# Nanobody mutations against a phage GrxC glutaredoxin

The target is a GrxC glutaredoxin-related protein from an uncultured Caudovirales phage.

Target sequence: MIEVYGKDGCNYCTLAQKLLDEKKISYDYIKLGVDITSEEFKEKFPGQKTVPVIVAHGMKVGGYTELVDYIEETSGGYGEQQL

Starting nanobody, numbered sequentially along the chain: QVQLQESGGGLVQAGGSLRLSCAASGGTSSIEGMAWFRQAPGKAREFAAGIQFSGGTTDYEDSVKGRFTISRDNAKNTMYLQMNSLKPEDTAVYYCAANARVETDDGDDTGSKMYWGKGTQVTVSS

Co-folded model of the target and the binder:
């Protein structure tokens, strides 16, 4: 299970969701200020200043760039990453 | 730099058991969680089991729930996967993964990175 922490008006949050949708990977979108308070977010991710934050199976993957790398490593069975 | 080394893979008959180990070294105090992924022939690498170090929360893929148990030994920085009641469908390369904090140059923003082991083959014969 993948979780995406994000907010409205965040371009990379949108790109992360589009990438996951395109790859047909299930995820929950957790909106700051709606699904989690800013204080809860800071407690969960100390020192984190940016969104999106991607969590896979309870493990913080990082942001959008790290999500791209994560998908490449976990989706390698579809061919394009064999080079 | 976190380095991960898997061991314990092998050939086992259906219904048998195996215990996988993943030893972590290098920067291990920054590890926030560890997991096992598996990749069957012709398929994508898929999550099997994971453990968060804070709180000790575990998570399992539905197909292994009740059969696999993830655990860790904090003193040795080692994670284990006890695999019981193995089925031919469990045949895969099992990869250890770890999430670790990575400090930025300025130290104000905490990054994160996943590290992967080389994998260990598990083959379950019918």
């Amino acid at each position: 299970m993948i979780e995406v922490y994000g907010k409205d008006g965040c371009n990379y949050c949108t790109l992360a969701q589009k990438l996951l949708d395109e790859k047909k990977i299930s995820y929950d979108y957790i909106k700051l200020g709606v699904d989690i308070t800013s204080e809860e977010f800071k407690e969960k991710f100390p020192g984190q200043k940016t969104v999106p934050v991607i969590v896979a199976h309870g493990m913080k993957v990082g942001g959008y760039t790290e999500l791209v790398d994560y998908i490449e490593e976990t989706s390698g069975g579809y061919g394009e990453q064999q080079l | 730099q976190v380095q991960l080394q898997e061991s314990g893979g092998g050939l086992v008959q259906a219904g048998g058991s195996l215990r996988l180990s993943c030893a972590a070294s290098g920067g291990t105090s920054s590890i926030e969680g560890m997991a096992w992924f598996r990749q069957a022939p012709g398929k994508a690498r898929e999550f099997a089991a994971g453990i968060q170090f804070s709180g000790g929360t575990t998570d399992y893929e539905d197909s292994v729930k009740g059969r696999f148990t993830i655990s860790r030994d904090n003193a040795k920085n080692t994670m284990y996967l006890q695999m019981n009641s193995l089925k031919p469908e469990d045949t895969a390369v099992y990869y250890c993964a770890a999430n670790a904090r990575v400090e930025t140059d300025d130290g104000d923003d905490t990054g994160s990175k996943m590290y992967w082991g080389k994998g260990t083959q598990v083959t379950v014969s019918s």

All structures and effects on binding here are computational predictions, not measurements.

## D108G

The starting nanobody, the first parent, has no reliable placement on the target, so its residues have no assignable contacts. What does replacing Asp108 in CDR3 with glycine do?

The modelled interface is essentially unchanged. Shedding a charge and freeing the backbone does not settle a pose, and the parent stays.

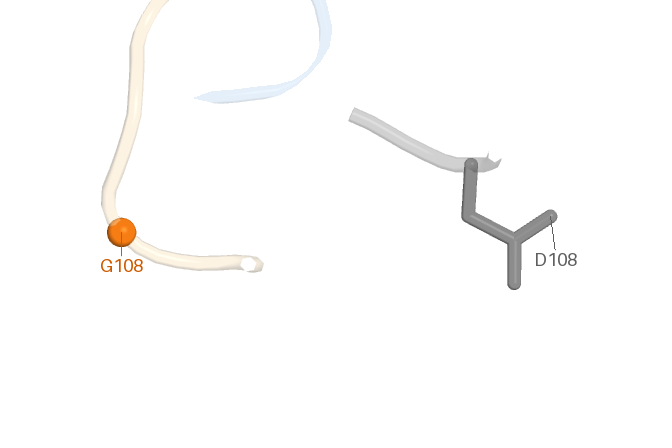
D108G with the old binder laid onto the new pose, the old side chain gray and the new orange; target residues, blue in close-ups, are too distant to be drawn. Each close-up shows one of several predicted models, with close polar atoms joined by dashes; the text follows the consensus of the predictions, so the two can differ.

## T110S

Thr110, also in CDR3, has no known partner. Does trimming its methyl group matter?

Predicted binding holds level. Serine keeps the hydroxyl, the placement remains uncertain, and the mutation is dropped.

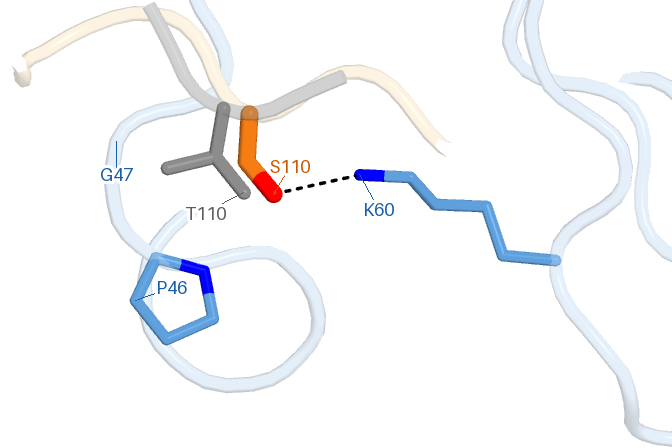
T110S with target Pro46, Gly47 and Lys60.

## G33W, M34E, N99Y and T110L

Gly33 and Met34 in CDR1 and Asn99 and Thr110 in CDR3 all lack defined contacts. What comes of adding two aromatic rings, an acid and a leucine?

The mutant is neither a better nor a poorer predicted binder. The extra bulk yields no dependable pose, so the parent is retained.

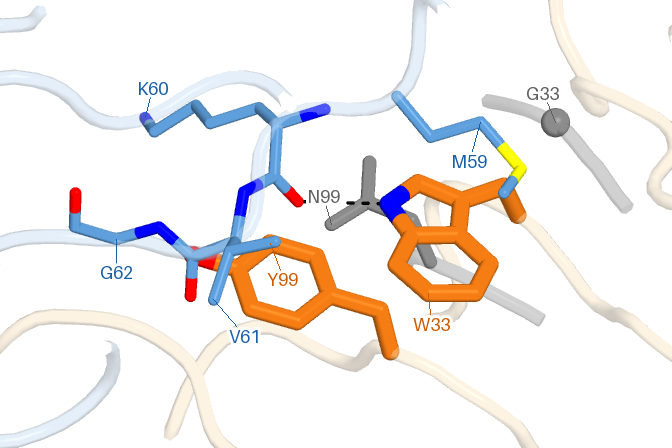
N99Y and G33W with target Met59, Lys60, Val61 and Gly62.

## N99R, D108G, D109E and S112G

Asn99, Asp108, Asp109 and Ser112 belong to the same unplaced CDR3. How does it respond to rearranged charges and two new glycines?

The prediction is about the same, and the parent stays. Contacts do emerge: Arg99 lies along target Met59 to Val61, hydrogen-bonding to their backbone, and Glu109 forms a salt bridge with target Lys60. Gly112 grazes target Val61, while Gly108 has no steady partner. Plausible contacts alone evidently guarantee no gain.

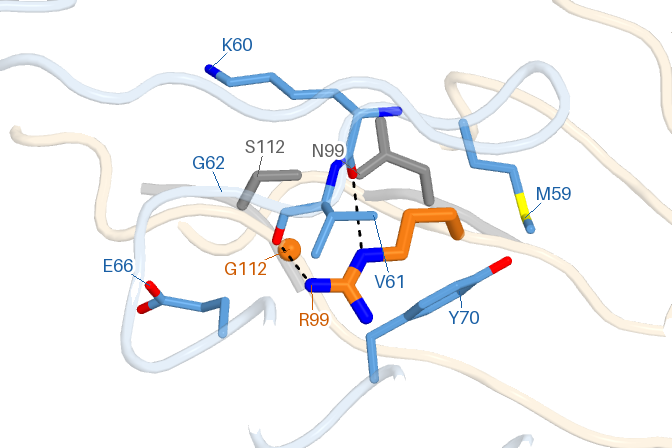
N99R and S112G with target Met59 to Gly62, Glu66 and Tyr70.

## N99E

Asn99 still has no established contact. What if it becomes an acid?

The modelled interface shows no real change. The nanobody remains unplaced, and glutamate is not kept.

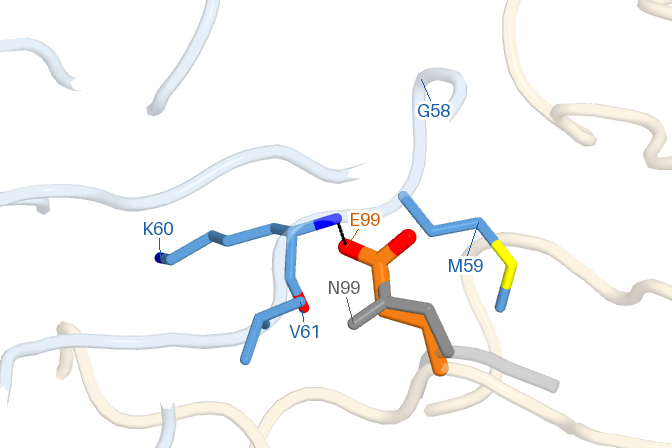
N99E with target Gly58, Met59, Lys60 and Val61.

## S112A

Ser112 is likewise without a known partner. What follows from removing its hydroxyl?

The modelled interface improves greatly, and this mutant becomes the parent. The nanobody now has a defined pose, with Ala112 resting against Lys60 in a target strand. Lysine has a long hydrocarbon stem, and a methyl group probably fits against it without the cost of burying a polar group.

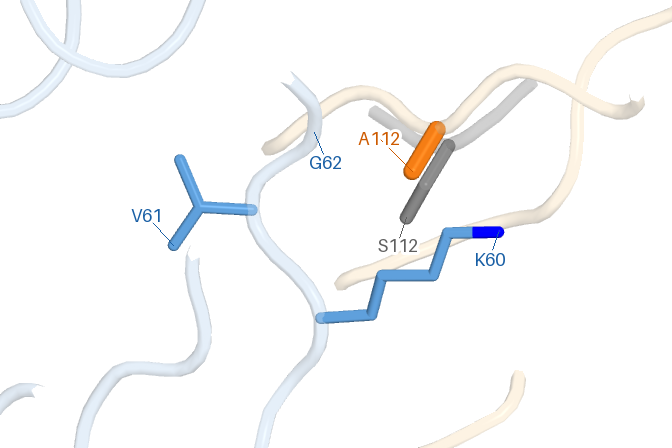
S112A with target Lys60, Val61 and Gly62.

## Q52I, G107D, D108G and T110V

Gln52 in CDR2 leans on target Gly58. In CDR3, Gly107 brushes target Lys49, Asp108 has no steady contact, and Thr110 hydrogen-bonds to target Gly47 and Lys60. How do these four mutations fare together?

The mutant is a better predicted binder, and all four carry forward. Ile52 reaches target Met59 as well, a suitably nonpolar neighbor. Asp107 bonds through its backbone to target Lys49, and Gly108 skims target Gly47 and Lys49. Val110 gives up threonine's hydroxyl bond and the Lys60 link but keeps the backbone pairing with Gly47. The loop may fit more closely, though no single mutation can be credited.

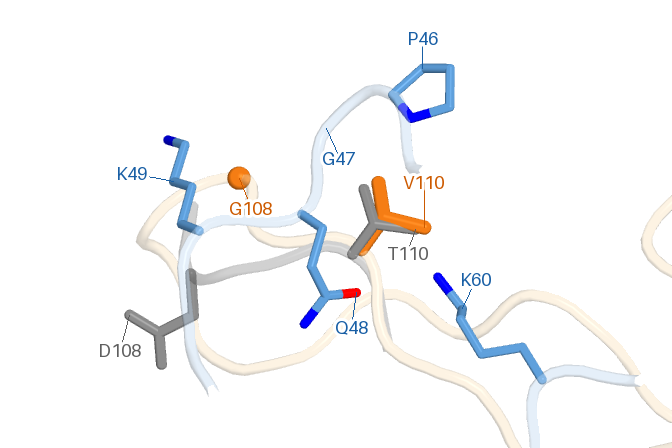
T110V and D108G with target Pro46 to Lys49 and Lys60.

## G108D, D109G, K113R and M114F

Gly108 skims target Gly47 and Lys49, and Asp109 lies against that lysine, bonding to its backbone. Lys113 grazes target Val61, while Met114 rests on target Val61 and Tyr70. What happens when the glycine and acid trade places and the other two grow?

The modelled interface deteriorates sharply, so the parent stands. Phe114 adds target Met59, and Asp108 and Arg113 make only light contacts. However, both Gly109 and the unchanged Asp107 lose their hydrogen bonds to target Lys49. Loosening that grip probably outweighs the added packing.

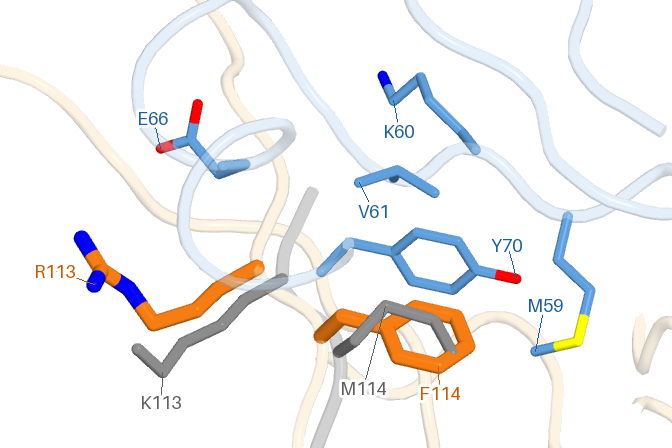
M114F and K113R with target Met59, Lys60, Val61, Glu66 and Tyr70.

## N99E, G108Q, V110Q and M114V

Asn99 touches target Met59 and bonds to the backbone of target Lys60. Gly108 and Val110 face target Gly47, and Met114 covers target Val61 and Tyr70. What is the effect of three longer polar side chains and a shorter nonpolar one?

This is a far poorer predicted binder and is discarded. No reliable pose survives. Valine may fall short of methionine's partners, and the glutamines may crowd the target loop, but the causes cannot be separated.

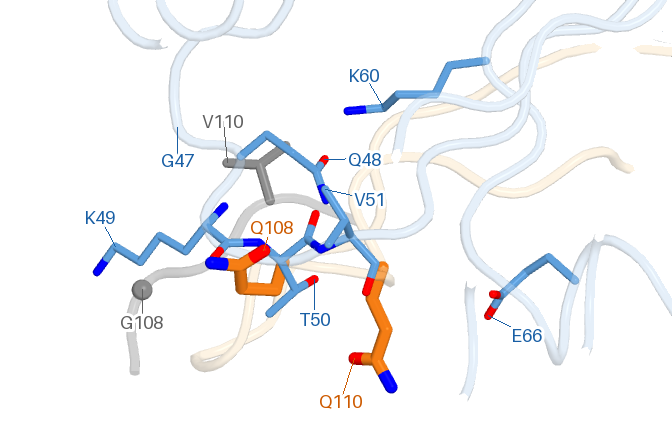
V110Q and G108Q, with the mutant laid onto the earlier design's pose beside target Gly47 to Val51, Lys60 and Glu66.

## G33A, D109S, A112I and K113G

Gly33 and Lys113 lightly touch target Met59 and Val61, respectively. Asp109 holds target Lys49, and Ala112 sits on target Lys60. How does resizing all four play out?

The modelled interface deteriorates badly, leaving the parent in place. The placement becomes uncertain again. Branched isoleucine may not fit alanine's space, and serine may not reproduce aspartate's hydrogen bond, though neither is tested alone.

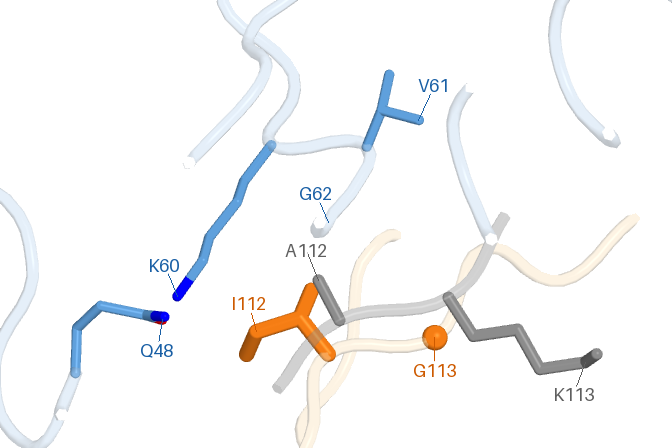
A112I and K113G with target Gln48, Lys60, Val61 and Gly62.

## T58I, T104N, D105P and K113R

The nanobody's Thr58 in CDR2 and Thr104 and Asp105 in CDR3 make no steady target contact, and Lys113 only grazes target Val61. What does changing these peripheral residues do?

The modelled interface improves, and the mutant takes over as parent. Ile58, Asn104 and Pro105 still lack steady partners, and Arg113 grazes the same valine, so their contacts do not explain the gain. Proline might stiffen CDR3 in a useful shape, but that is conjecture.

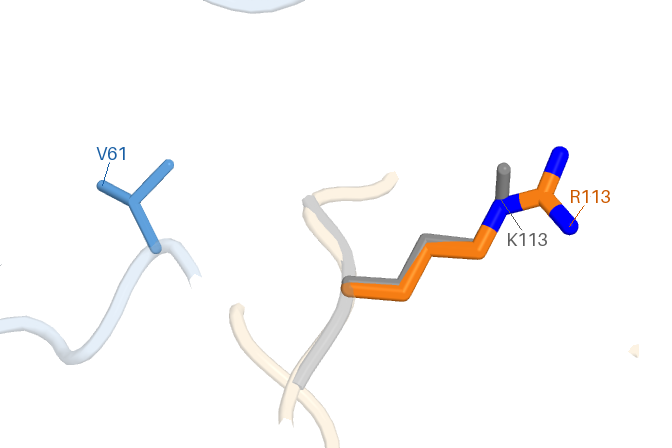
K113R with target Val61.

## A97S, D109L, G111D and A112L

At the base of CDR3, Ala97 has no steady contact. Asp109 now bonds to target Thr50 as well as Lys49, Gly111 skims target Gln48 and Lys60, and Ala112 rests on that lysine. What results from these four substitutions?

Predicted binding falls steeply, and the mutant is set aside. Its pose is unresolved. Leu109 cannot make side-chain hydrogen bonds, and Asp111 and Leu112 may overfill a close approach to the target; any of these could contribute.

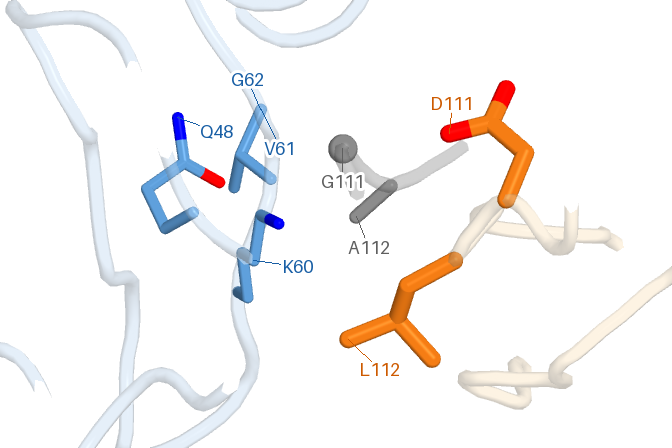
A112L and G111D with target Gln48, Lys60, Val61 and Gly62.

## A112S

Ala112 sits against target Lys60. With the surrounding loop now altered, what does restoring serine do?

The mutant is a poorer predicted binder, so alanine stays. Ser112 keeps the contact and even adds a hydrogen bond to the backbone of target Lys60, but Asp109 loses its bond to target Thr50. The hydroxyl may shift the loop or be costly to strip of water. Alanine is thus favored over serine in both backgrounds.

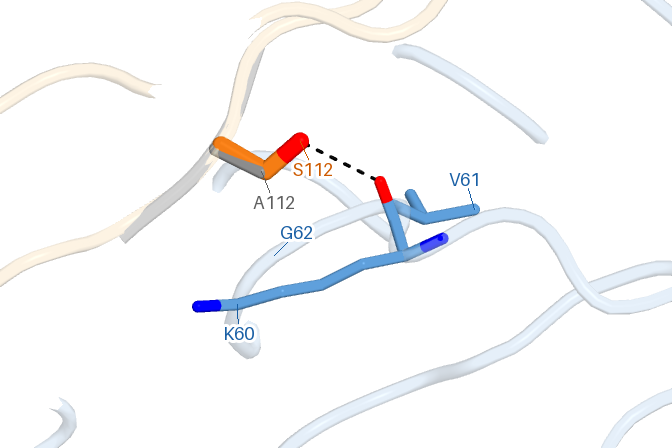
A112S with target Lys60, Val61 and Gly62.

## I52Q, G108D, V110T and R113K

Ile52 contacts target Gly58 and Met59, and Gly108 skims target Gly47 and Lys49. Val110 bonds through its backbone to target Gly47 and, in this parent, Lys60, while Arg113 grazes target Val61. What if all four revert to their starting identities?

The modelled interface deteriorates greatly, and the reversions are rejected. The four positions keep their partners, yet Asp107 loses its bond to target Lys49 and framework Arg45 loses its packing against target Thr74. The Lys49 bond also vanished in the earlier G108D mutant, which casts suspicion on position 108.

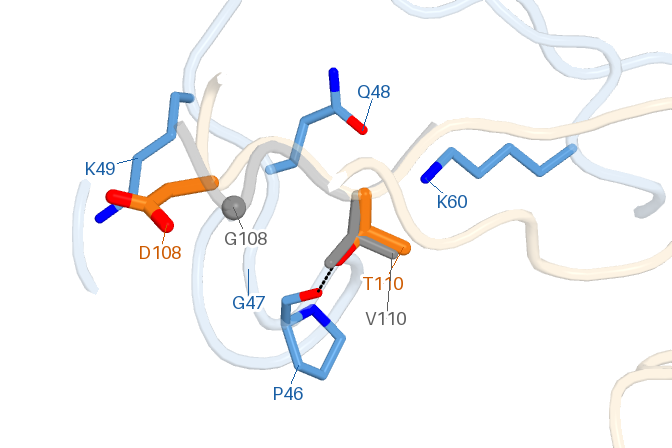
V110T and G108D with target Pro46 to Lys49 and Lys60.

## G108P

Gly108 makes only glancing contact with target Gly47 and Lys49. What does a rigid proline do here?

It gives a much poorer predicted binder, and glycine is retained. Pro108 touches the same residues, and Asp109 gains a bond to the backbone of target Thr50. However, Asp107 and Val110 lose their backbone bonds to target Lys49 and Gly47. Glycine probably permits a bend that aligns both neighbors, which would also fit the results with aspartate and glutamine here.

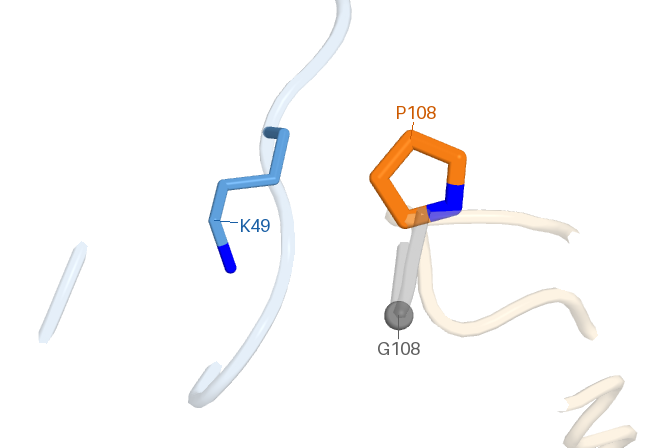
G108P with target Lys49.

## I52M, A98L, N99F and D109G

Ile52 and Asn99 both touch target Met59, and Ala98 in CDR3 has no steady partner. Asn99 also bonds to target Lys60, and Asp109 to target Lys49 and Thr50. How does a more hydrophobic set compare?

The modelled interface deteriorates severely, so the parent remains. The nanobody can no longer be placed reliably. Removing the hydrogen-bonding side chains at 99 and 109 is a plausible cause, as is added bulk at the base of CDR3.

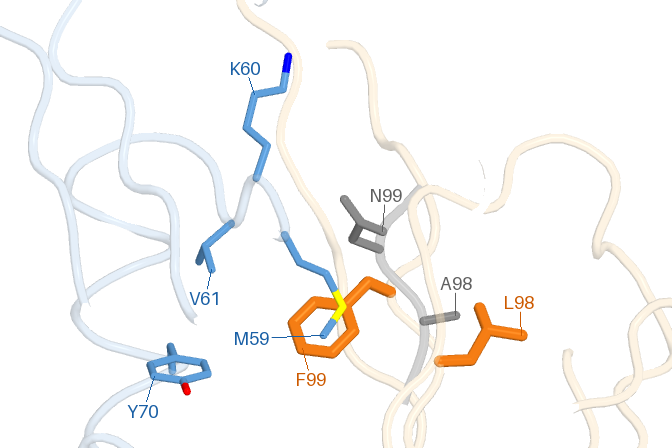
N99F and A98L with target Met59, Lys60, Val61 and Tyr70.

## A35L

Ala35 in CDR1 rests on target Met59. What does a larger nonpolar side chain do there?

The mutant is a far poorer predicted binder and is not kept. Leu35 reaches target His57 as well as Met59, but Met114 loses contact with target Val61. Leucine probably acts as a wedge between surfaces that alanine lets meet.

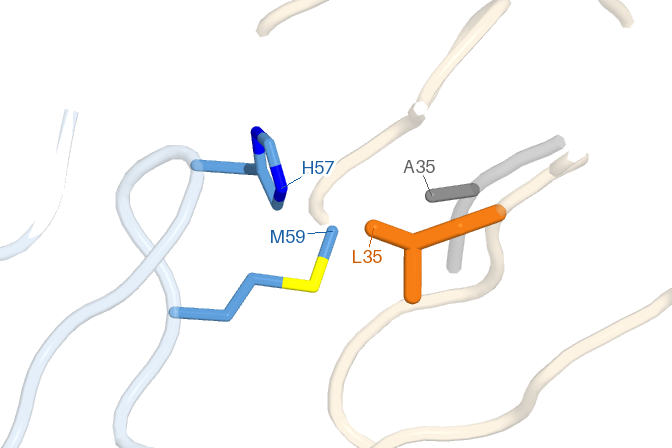
A35L with target His57 and Met59.

## G111Y

Gly111 passes lightly by target Gln48 and Lys60. What happens when it gains an aromatic ring?

The modelled interface deteriorates markedly, and glycine stays. Tyr111 adds only a faint contact with target Glu66, so the contacts leave the drop unexplained. The loop may need glycine's small size or backbone freedom.

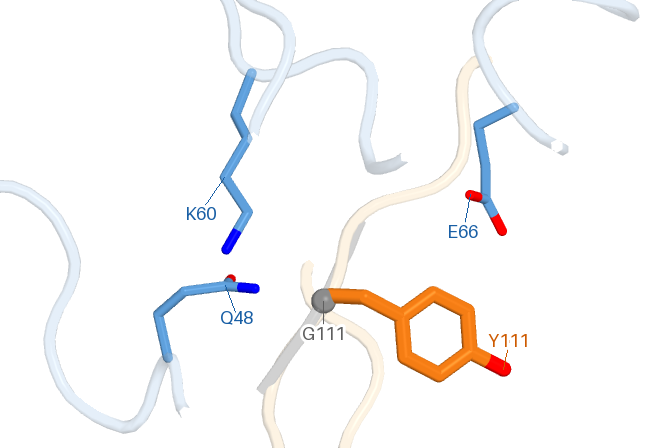
G111Y with target Gln48, Lys60 and Glu66.

## D107N

Asp107 hydrogen-bonds through its backbone to target Lys49. Does its charge matter?

Predicted binding is about equal, and the parent is kept. Asn107 makes the same backbone bond, suggesting that main-chain position counts for more here than charge.

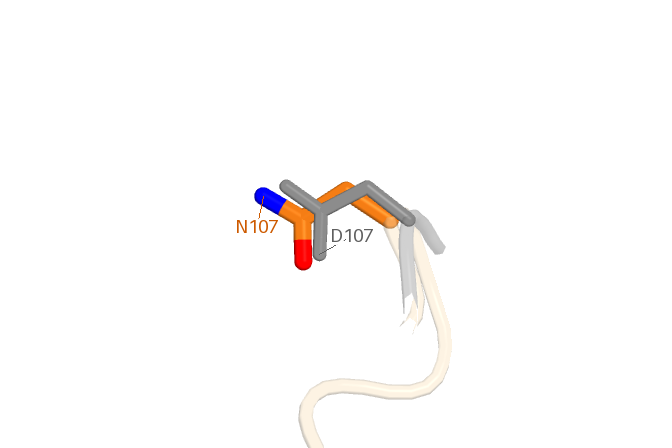
D107N, with no target residue near enough to be drawn.

## What the predictions favor

The best design carries Q52I, T58I, T104N, D105P, G107D, D108G, T110V, S112A and K113R. It has a confidently modelled interface and is a far better predicted binder than the start.

Final sequence: QVQLQESGGGLVQAGGSLRLSCAASGGTSSIEGMAWFRQAPGKAREFAAGIIFSGGTIDYEDSVKGRFTISRDNAKNTMYLQMNSLKPEDTAVYYCAANARVENPDDGDVGARMYWGKGTQVTVSS

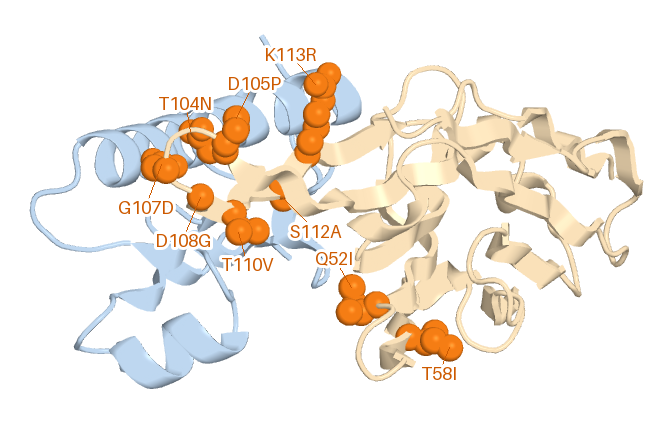
The final complex, with the target pale blue, the nanobody pale orange and side chains that differ from the start as orange spheres.

Along the target's Gly47 to Thr50 loop, the predictions favor a CDR3 shaped for hydrogen bonding: backbone bonds from Val110 and from aspartate or asparagine at 107, with glycines at 108 and 111. Asp109 adds bonds to target Lys49 and Thr50, although it is never mutated alone.

Against the target strand from Met59 to Val61, they favor small nonpolar side chains at 35 and 112, alanine in both cases. Ile52, Asn99 and Met114 complete this patch, with less direct evidence for their identities.

The framework, untested by mutation, supplies the rest. Phe37 and Trp116 cover the target helix at Tyr70 and Thr74, Arg45 forms a salt bridge with target Glu73, and Phe47 and Ala44 meet target His57 and Ser75, respectively.

The predictions argue against bulk at 35 and 111, a hydroxyl at 112 and proline at 108. Above all, they disfavor gaining one local contact at the expense of the packing and backbone bonds around it.